Engineer: How does a helical binder cover exposed tyrosines and a histidine while satisfying the charged side chains around them? That is the problem at this site on a bacterial MmcQ/YjbR family DNA-binding protein.

The target is: MTASRKGLTFEDIRRIALSFPGVEEGTSYGTPAFRVSRKFITRLHDEGEAMVMRMPFEEREMLMAREPETYFITDHYRDYPTVLVRISAVAEPVFRTLFERNWRAAAAKKHLKEFDGV

The starting minibinder is: SILEEKKKLKKKIPKLMEKIVKKGDKINEEEGIKEIENLIKEIEKINPEHAEKVKKHLEKAREETSNIKKVAQILGPAMDFIKEFLEAEIEKLQ

Folding the sequences together gives this model.
């Protein structure tokens, strides 16, 4: 019998997000969102079960094919380089890697230096 | 200038979308749709291909719901993309 829990809770997401330099929690479209230097990183989807993450189209298609229980879109996301990451299915190291990538794209140089130790 | 126009649009997008989401029931649907359509016209000046996609998504959203808050939420991905596009364009010009 496998363990009943296979992923994260939103409290896990919040803890991970706020561990990065300069990250602040706010809201976007009525649900929690995380930003650094006022630049968007991710938000809780309005249905509450996934994080909205920037992702190149080719990578998105690969991930949805390989792990459809974790990565998906609704029709409204088809035209944009974005994927929905199901919180209850994603492993913490995977989410941390995805968050870091998006954080690096948005973070100011001072935050990057703090994170990298330089 | 084109730089100032891009900066103005970048600020207008989240301001309008947040207004609609927060005031949903207090702003009538027709007024909200008109404001979104005007915003799409401004986007068209910057990125006409994306403006067409936003217009298509707006039409689909209106077929799905008459709730203007939900319409704004459905357009979230499109508006996020345009905002990021504008951020990149502004950085190149500064």
């Amino acid at each position: 019998m496998t363990a009943s829990r296979k992923g994260l809770t939103f409290e896990d997401i919040r803890r991970i997000a706020l561990s990065f330099p300069g990250v602040e929690e706010g809201t976007s479209y009525g649900t929690p969102a995380f930003r650094v230097s006022r630049k968007f990183i991710t938000r809780l989807h309005d249905e509450g079960e996934a994080m909205v993450m920037r992702m190149p189209f080719e990578e998105r298609e690969m991930l949805m094919a390989r792990e459809p229980e974790t990565y998906f879109i609704t029709d409204h996301y088809r035209d944009y380089p974005t994927v929905l990451v199901r919180i209850s299915a994603v492993a913490e190291p995977v989410f941390r890697t995805l968050f870091e990538r998006n954080w690096r794209a948005a973070a100011a140089k001072k935050h990057l230096k703090e994170f990298d130790g330089v | 200038s084109i730089l100032e126009e891009k900066k103005k649009l970048k600020k207008k997008i989240p301001k309008l979308m947040e207004k609609i989401v927060k005031k949903g029931d207090k702003i009538n649907e027709e007024e909200g749709i008109k404001e979104i359509e005007n915003l799409i016209k401004e986007i068209e000046k910057i990125n006409p291909e994306h403006a067409e996609k936003v217009k298509k998504h707006l039409e689909k959203a209106r077929e799905e719901t008459s709730n203007i808050k939900k319409v704004a939420q459905i357009l979230g991905p499109a508006m996020d993309f345009i905002k990021e596009f504008l951020e990149a364009e502004i950085e190149k010009l500064q």

Analyst: Every structure and outcome here comes from computational prediction, with no affinity measured. The binder's helices 3 and 4 lie against target His76 and Tyr80, while helices 1 and 4 meet target Tyr29.

Engineer: Binder Gln73, on helix 4, hydrogen-bonds to the target's Tyr29 backbone and rests against its Asp46. Does Q73R hurt or help?

Analyst: It hurts predicted binding badly, leaving no reliable pose. Arginine might seem suited to a nearby aspartate, but probably cannot reproduce glutamine's backbone bond.

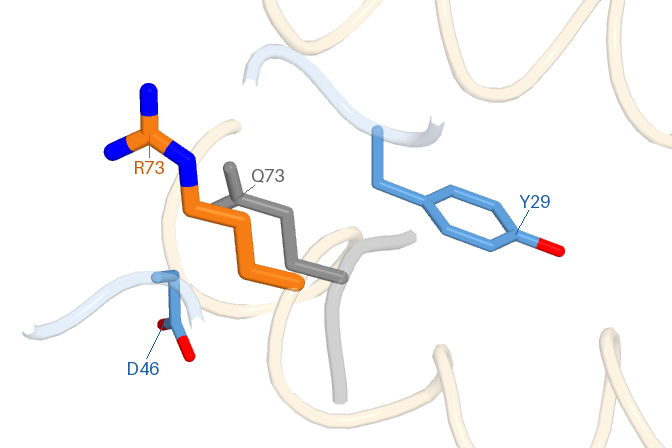
Q73R beside target Tyr29 and Asp46, with the old side chain gray, the new one orange and target residues blue. Here and below, any dashes link polar atoms that lie close in one sampled model; the text follows the consensus of the predictions, so the two can differ.

Engineer: Binder Ile74 touches target His76. Does I74K weaken or strengthen the grip?

Analyst: It greatly strengthens the modelled grip and becomes the working design. Lysine retains the contact, while binder His57 gains a hydrogen bond to target His76 and binder Lys60 settles against that ring. Binder Glu18 reaches target Ser28, though binder Lys70 loses its salt bridge to target Asp46. Better seating around the histidine may explain the gain.

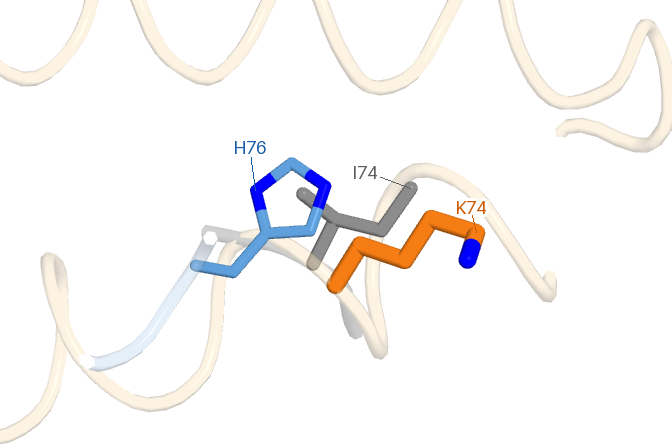
I74K beside target His76.

Engineer: Binder Pro77 nestles against target His76, Tyr77 and Tyr80, and binder Asp80 pairs with target Arg43. What does P77Q+D80M do to the complex?

Analyst: It is predicted to weaken it greatly. Glutamine hydrogen-bonds to target Thr82 and methionine meets target Phe40, but the salt bridge disappears and contacts with target His76 thin out. Either mutation could be responsible.

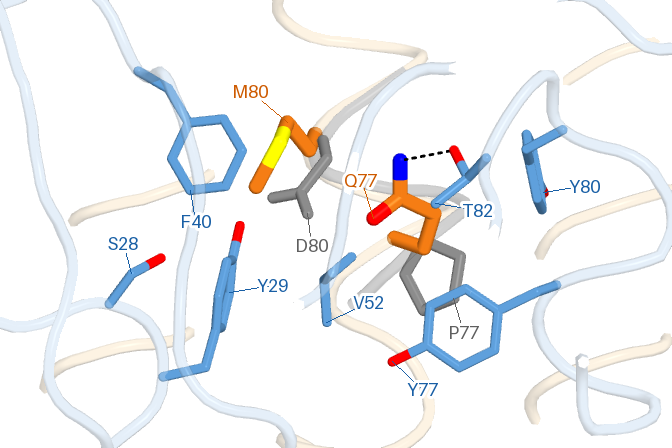
P77Q+D80M among target Phe40, Tyr77, Tyr80 and Thr82.

Engineer: Binder Val21, on helix 1, contacts target Tyr29, which binder Ala72 only grazes. Is binding worse or better with V21F+A72I?

Analyst: Worse, by prediction. Both larger side chains meet target Tyr29, and phenylalanine reaches target Gly30, but target His76 loses its bond to binder His57 and its contact with binder Pro77. Extra bulk may tilt the binder.

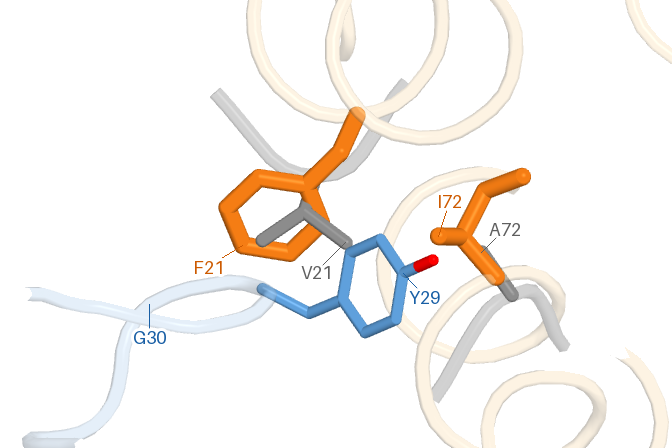
V21F+A72I beside target Tyr29 and Gly30.

Engineer: Binder Lys53, on helix 3, skims target Asp79 and Tyr80, and binder Gln73 holds the target's Tyr29 backbone. Is K53Y+Q73M a gain, a loss or neutral?

Analyst: A large predicted loss, with no dependable placement. Methionine cannot make glutamine's hydrogen bond, although the tyrosine may also contribute.

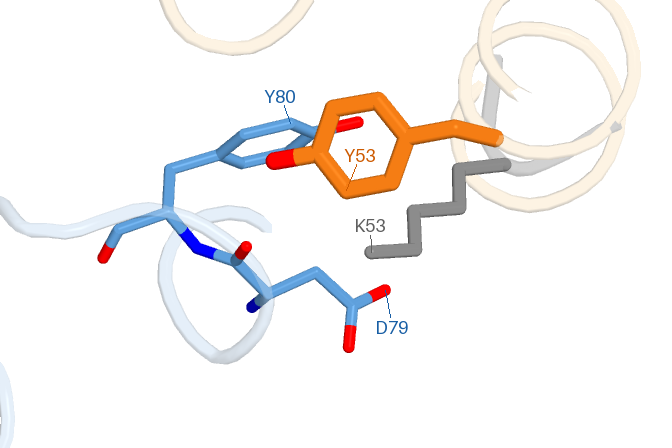
K53Y laid onto the earlier pose, near target Asp79 and Tyr80.

Engineer: Q73M+E91P replaces that glutamine along with binder Glu91, which pairs with target Lys39. Does this mutant bind more poorly than the working design?

Analyst: Yes, far more poorly in the model. Methionine still touches target Asp46, but the backbone bond and salt bridge are gone. Proline may also disturb the end of helix 4.

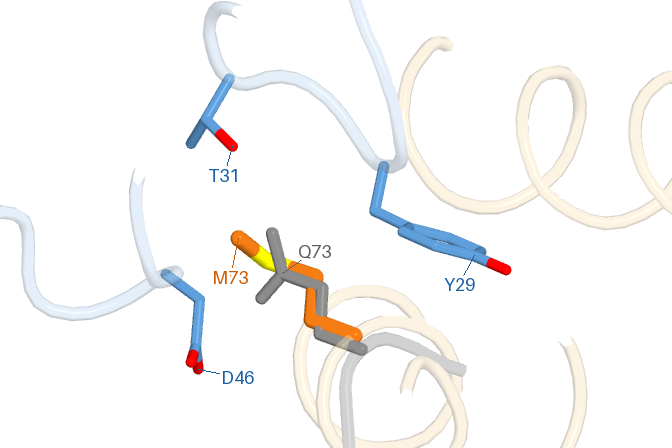
Q73M near target Tyr29, Thr31 and Asp46.

Engineer: Binder Ala72 lies just within reach of target Tyr29, and binder Glu91 has that salt bridge. Does A72E+E91N hurt or help?

Analyst: It hurts severely in the prediction. No trustworthy pose emerges, so new charge near the ring and the removed ion pair are only possible causes.

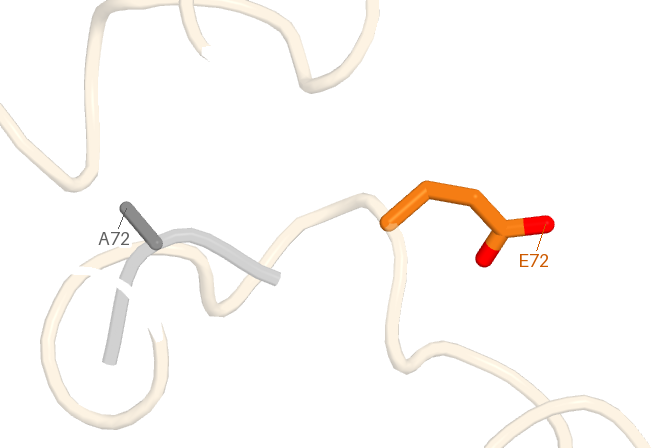
A72E laid onto the earlier pose, with no target residue close enough to draw.

Engineer: Binder Ala78 sits against target Tyr80. Does A78V loosen or tighten the grip?

Analyst: It loosens the computed grip. Valine keeps the contact, but binder His57 trades its hydrogen bond with target Asp79 for one with target Tyr80. The branched side chain probably nudges the ring.

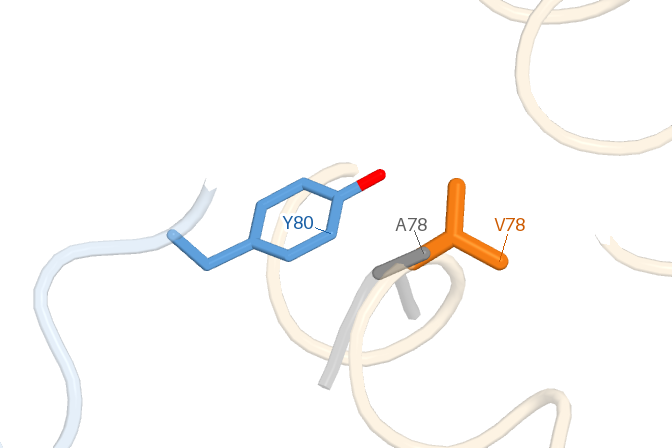
A78V beside target Tyr80.

Engineer: Binder Lys60 pairs with target Asp75 and touches target His76, while binder Pro77 sits among the target's rings. What does K60N+P77L do to the complex?

Analyst: It sharply weakens the modelled complex. Asparagine makes no lasting contact, and leucine reaches target Thr82 but leaves target His76, which also loses its bonds to binder His57 and Glu64. Lost charge and added bulk could both matter.

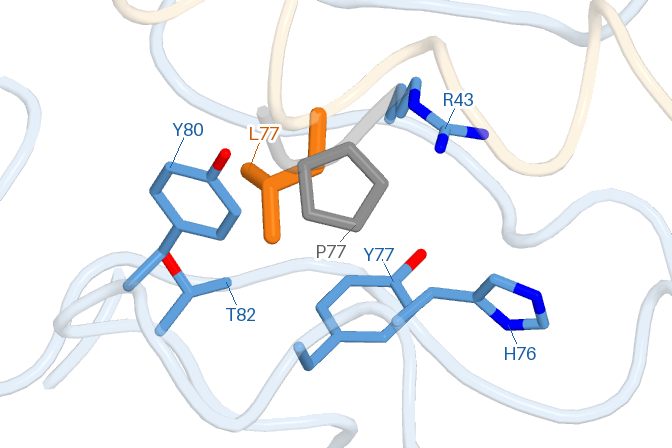
P77L among target His76, Tyr77, Tyr80 and Thr82.

Engineer: Returning to binder Ala78, against target Tyr80, is binding worse or better with A78R?

Analyst: Much worse, the prediction says, and the binder finds no convincing position. Together with the valine result, this suggests room for only a small side chain.

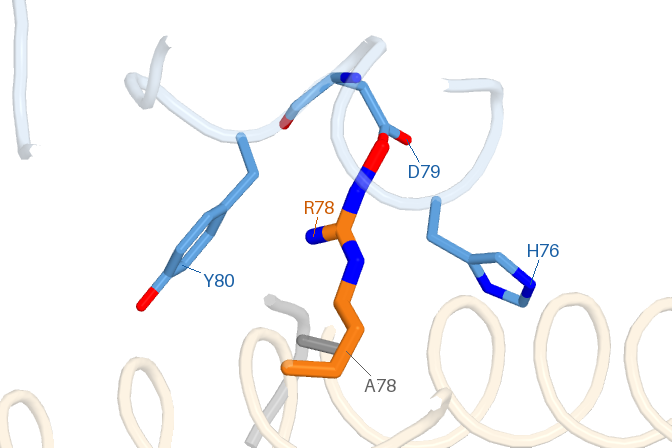
A78R near target His76, Asp79 and Tyr80.

Engineer: P77V changes only the binder proline touching target His76, Tyr77 and Tyr80. Gain, loss or neutral?

Analyst: A predicted loss. Valine keeps the tyrosines but leaves the histidine, which loses its bond to binder His57. New contacts elsewhere with target Tyr29 and Arg54 do not compensate. Proline's compact ring seems to fit better.

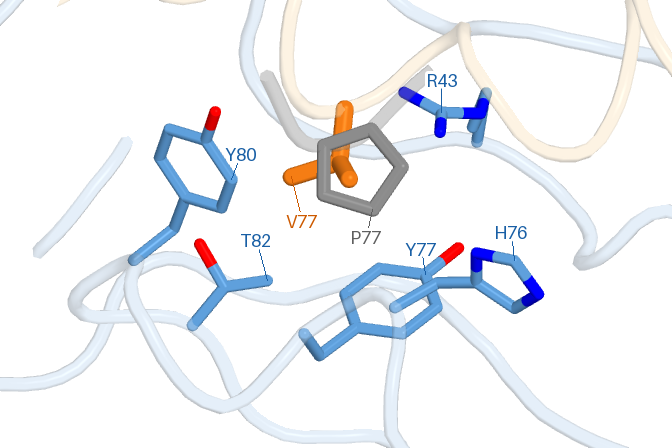
P77V among target His76, Tyr77 and Tyr80.

Engineer: Binder Glu64, on helix 3, hydrogen-bonds to target His76. Does the E64Q mutant bind more poorly?

Analyst: Yes, predicted binding falls steeply. Glutamine hardly reaches the histidine, and binder His57 loses its bond there too. Since the size is similar, the carboxylate, a stronger acceptor, probably holds that ring in place.

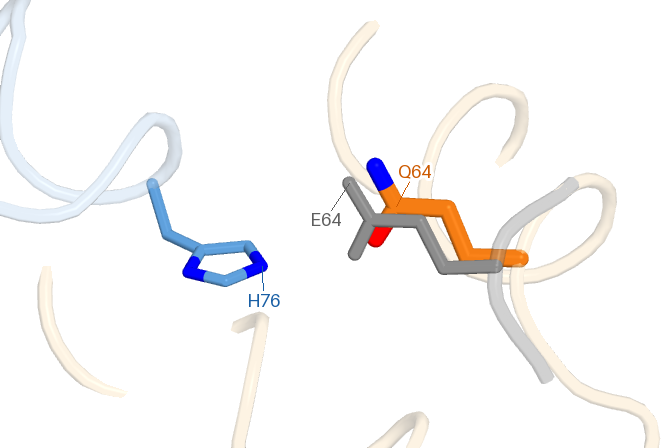
E64Q beside target His76.

Engineer: Binder Glu18, on helix 1, touches the target's Ser28 and bonds to its Tyr29 backbone. Does E18I+P77D, which also replaces the proline among the rings, hurt or help?

Analyst: It hurts computed binding greatly, with no credible pose. Burying aspartate among aromatic rings is probably costly, though this pair does not isolate it.

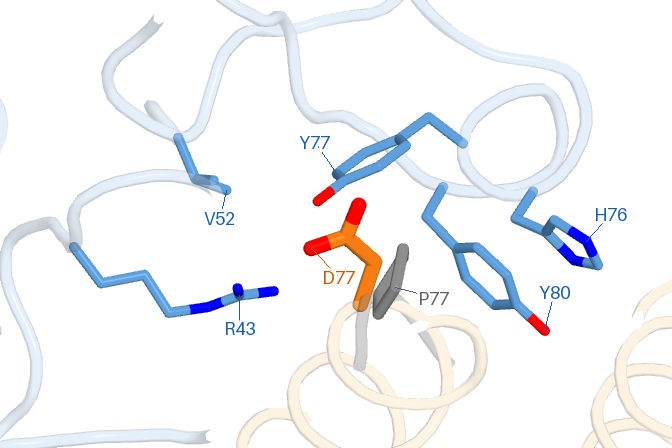
P77D laid onto the earlier pose, near target Arg43, His76, Tyr77 and Tyr80.

Engineer: Binder His57 bonds to target His76 and Asp79 and leans on target Tyr80, while binder Ala72 grazes target Tyr29. Does H57N+A72R weaken or strengthen the grip?

Analyst: It greatly weakens the expected grip, and the pose becomes uncertain. Asparagine may be too short to bridge those partners, but arginine could share the blame.

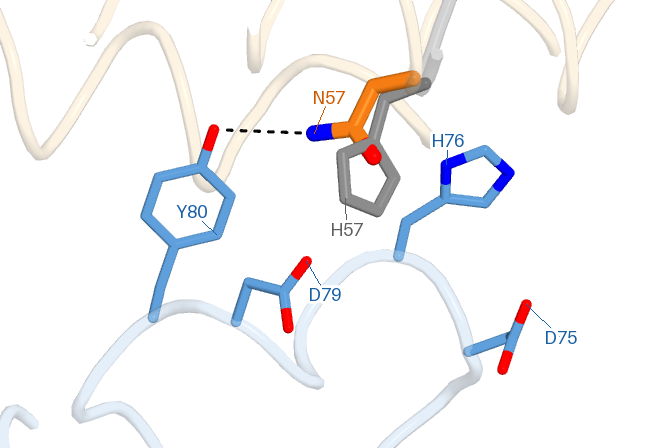
H57N near target Asp75, His76, Asp79 and Tyr80.

Engineer: E18K reverses the binder's charge beside target Ser28 and Tyr29. What does that do to the complex?

Analyst: Nothing notable to its predicted strength, and the mutation is not kept. Lysine makes no persistent contact, so the glutamate's interactions appear dispensable.

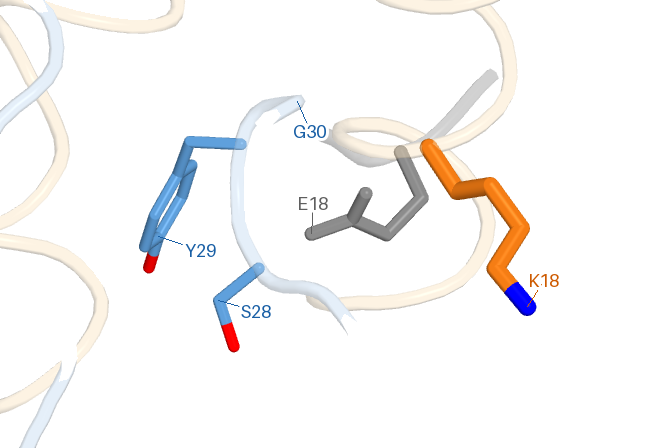
E18K near target Ser28, Tyr29 and Gly30.

Engineer: Binder Lys53 brushes target Asp79 and Tyr80, and binder Lys74 rests on target His76. Is binding worse or better with K53R+K74I?

Analyst: Far worse, as modelled. Arginine meets target Tyr80 and isoleucine keeps the histidine contact, but binder His57, Lys60 and Pro77 each lose an interaction with target His76. This largely mirrors I74K, suggesting that the reversion matters without clearing the arginine.

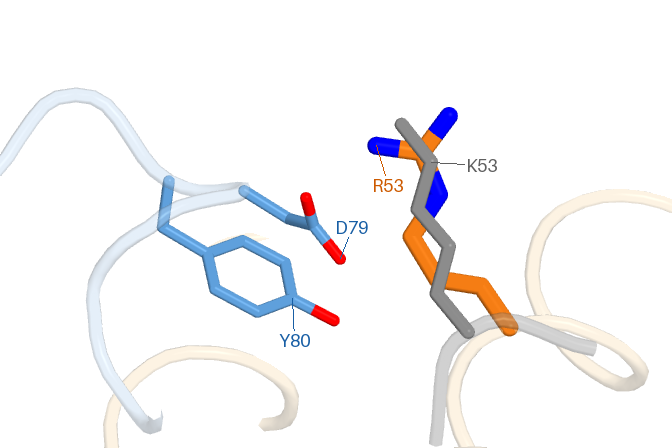
K53R beside target Asp79 and Tyr80.

Engineer: On helix 4, binder Gly76 scarcely reaches target Tyr29 and Arg43, and binder Phe81 lies against target Tyr80 and Pro81. Is G76A+F81Y a gain, a loss or neutral?

Analyst: A predicted gain, and both mutations join the working design. Alanine now rests on target Tyr29, while tyrosine preserves phenylalanine's contacts. The added methyl may fill a gap and steady the helix, but neither mutation can be credited alone.

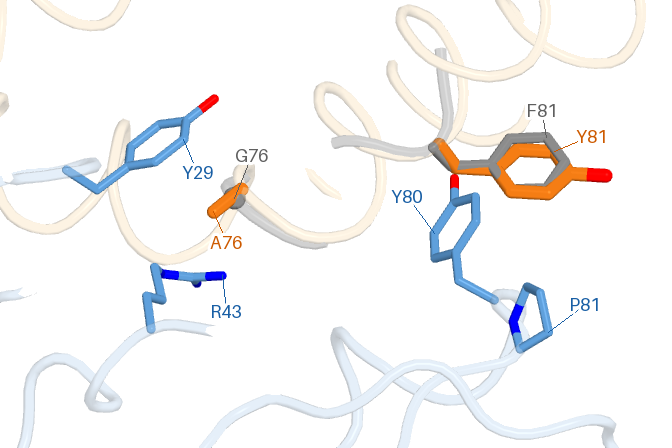
G76A+F81Y among target Tyr29, Arg43, Tyr80 and Pro81.

Engineer: Binder Ala78 still touches target Tyr80. In this background, does the A78V mutant bind more poorly?

Analyst: Yes, by a wide predicted margin. Valine stays on the ring, but binder His57 bonds to target Tyr80 instead of target His76 and Asp79, and binder Tyr81 leaves target Pro81. Crowding again seems likely.

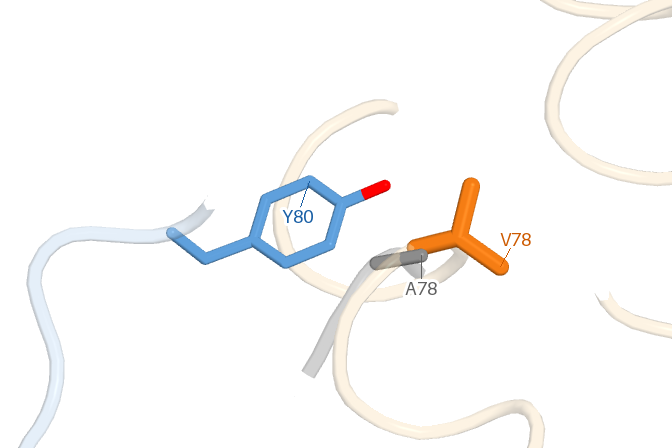
A78V against target Tyr80.

Engineer: Binder Lys74 contacts target His76, and binder Glu91 now only brushes target Lys39. Does K74T+E91D hurt or help?

Analyst: It hurts predicted binding. Threonine still touches the histidine, binder Pro77 no longer does, and aspartate has no stable partner. Binder Lys70 regains its bridge to target Asp46, as with isoleucine, hinting at a return to the earlier seating.

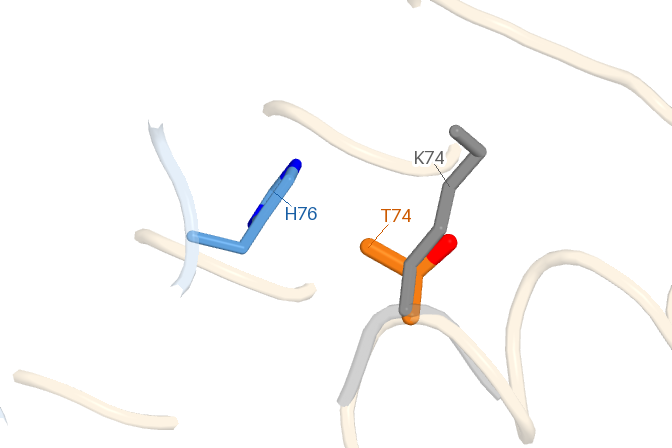
K74T beside target His76.

Engineer: Which design comes out best overall?

Analyst: The one carrying I74K+G76A+F81Y, which has a confidently modelled interface and is predicted to bind far better than the start.

Its sequence is: SILEEKKKLKKKIPKLMEKIVKKGDKINEEEGIKEIENLIKEIEKINPEHAEKVKKHLEKAREETSNIKKVAQKLAPAMDYIKEFLEAEIEKLQ

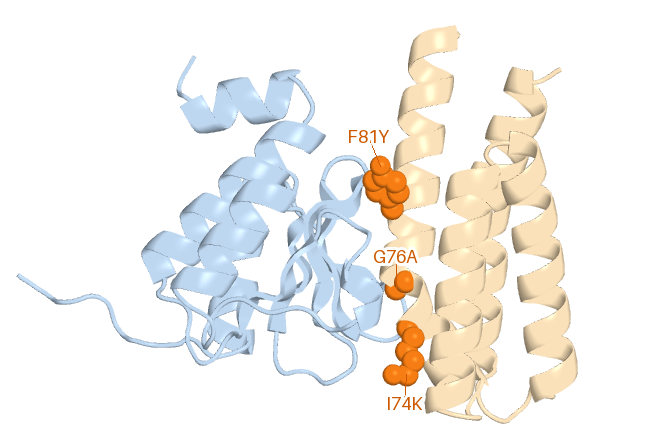
The final complex, with the target pale blue, the binder pale orange and side chains that differ from the start as orange spheres.

Engineer: What does this target want from a binder?

Analyst: The predictions favor a close fit around target His76 and Tyr80. On binder helix 3, that means His57 for bridging hydrogen bonds, a carboxylate at position 64, and Lys60 opposite target Asp75. On binder helix 4, they favor long Lys74, compact Pro77, small Ala78 and an aromatic ring at position 81. Around target Tyr29, they favor binder Gln73 for the backbone bond and binder Ala76, assessed only alongside binder Tyr81. Binder Met17 and Val21 also cover target Tyr29, and binder Glu84 pairs with target Arg54, though their individual contributions are untested.

They disfavor enlarging binder Ala78, replacing binder Pro77 or Gln73, and neutralizing binder Glu64. Above all, they discourage adding contacts at the edges at the expense of those around target His76.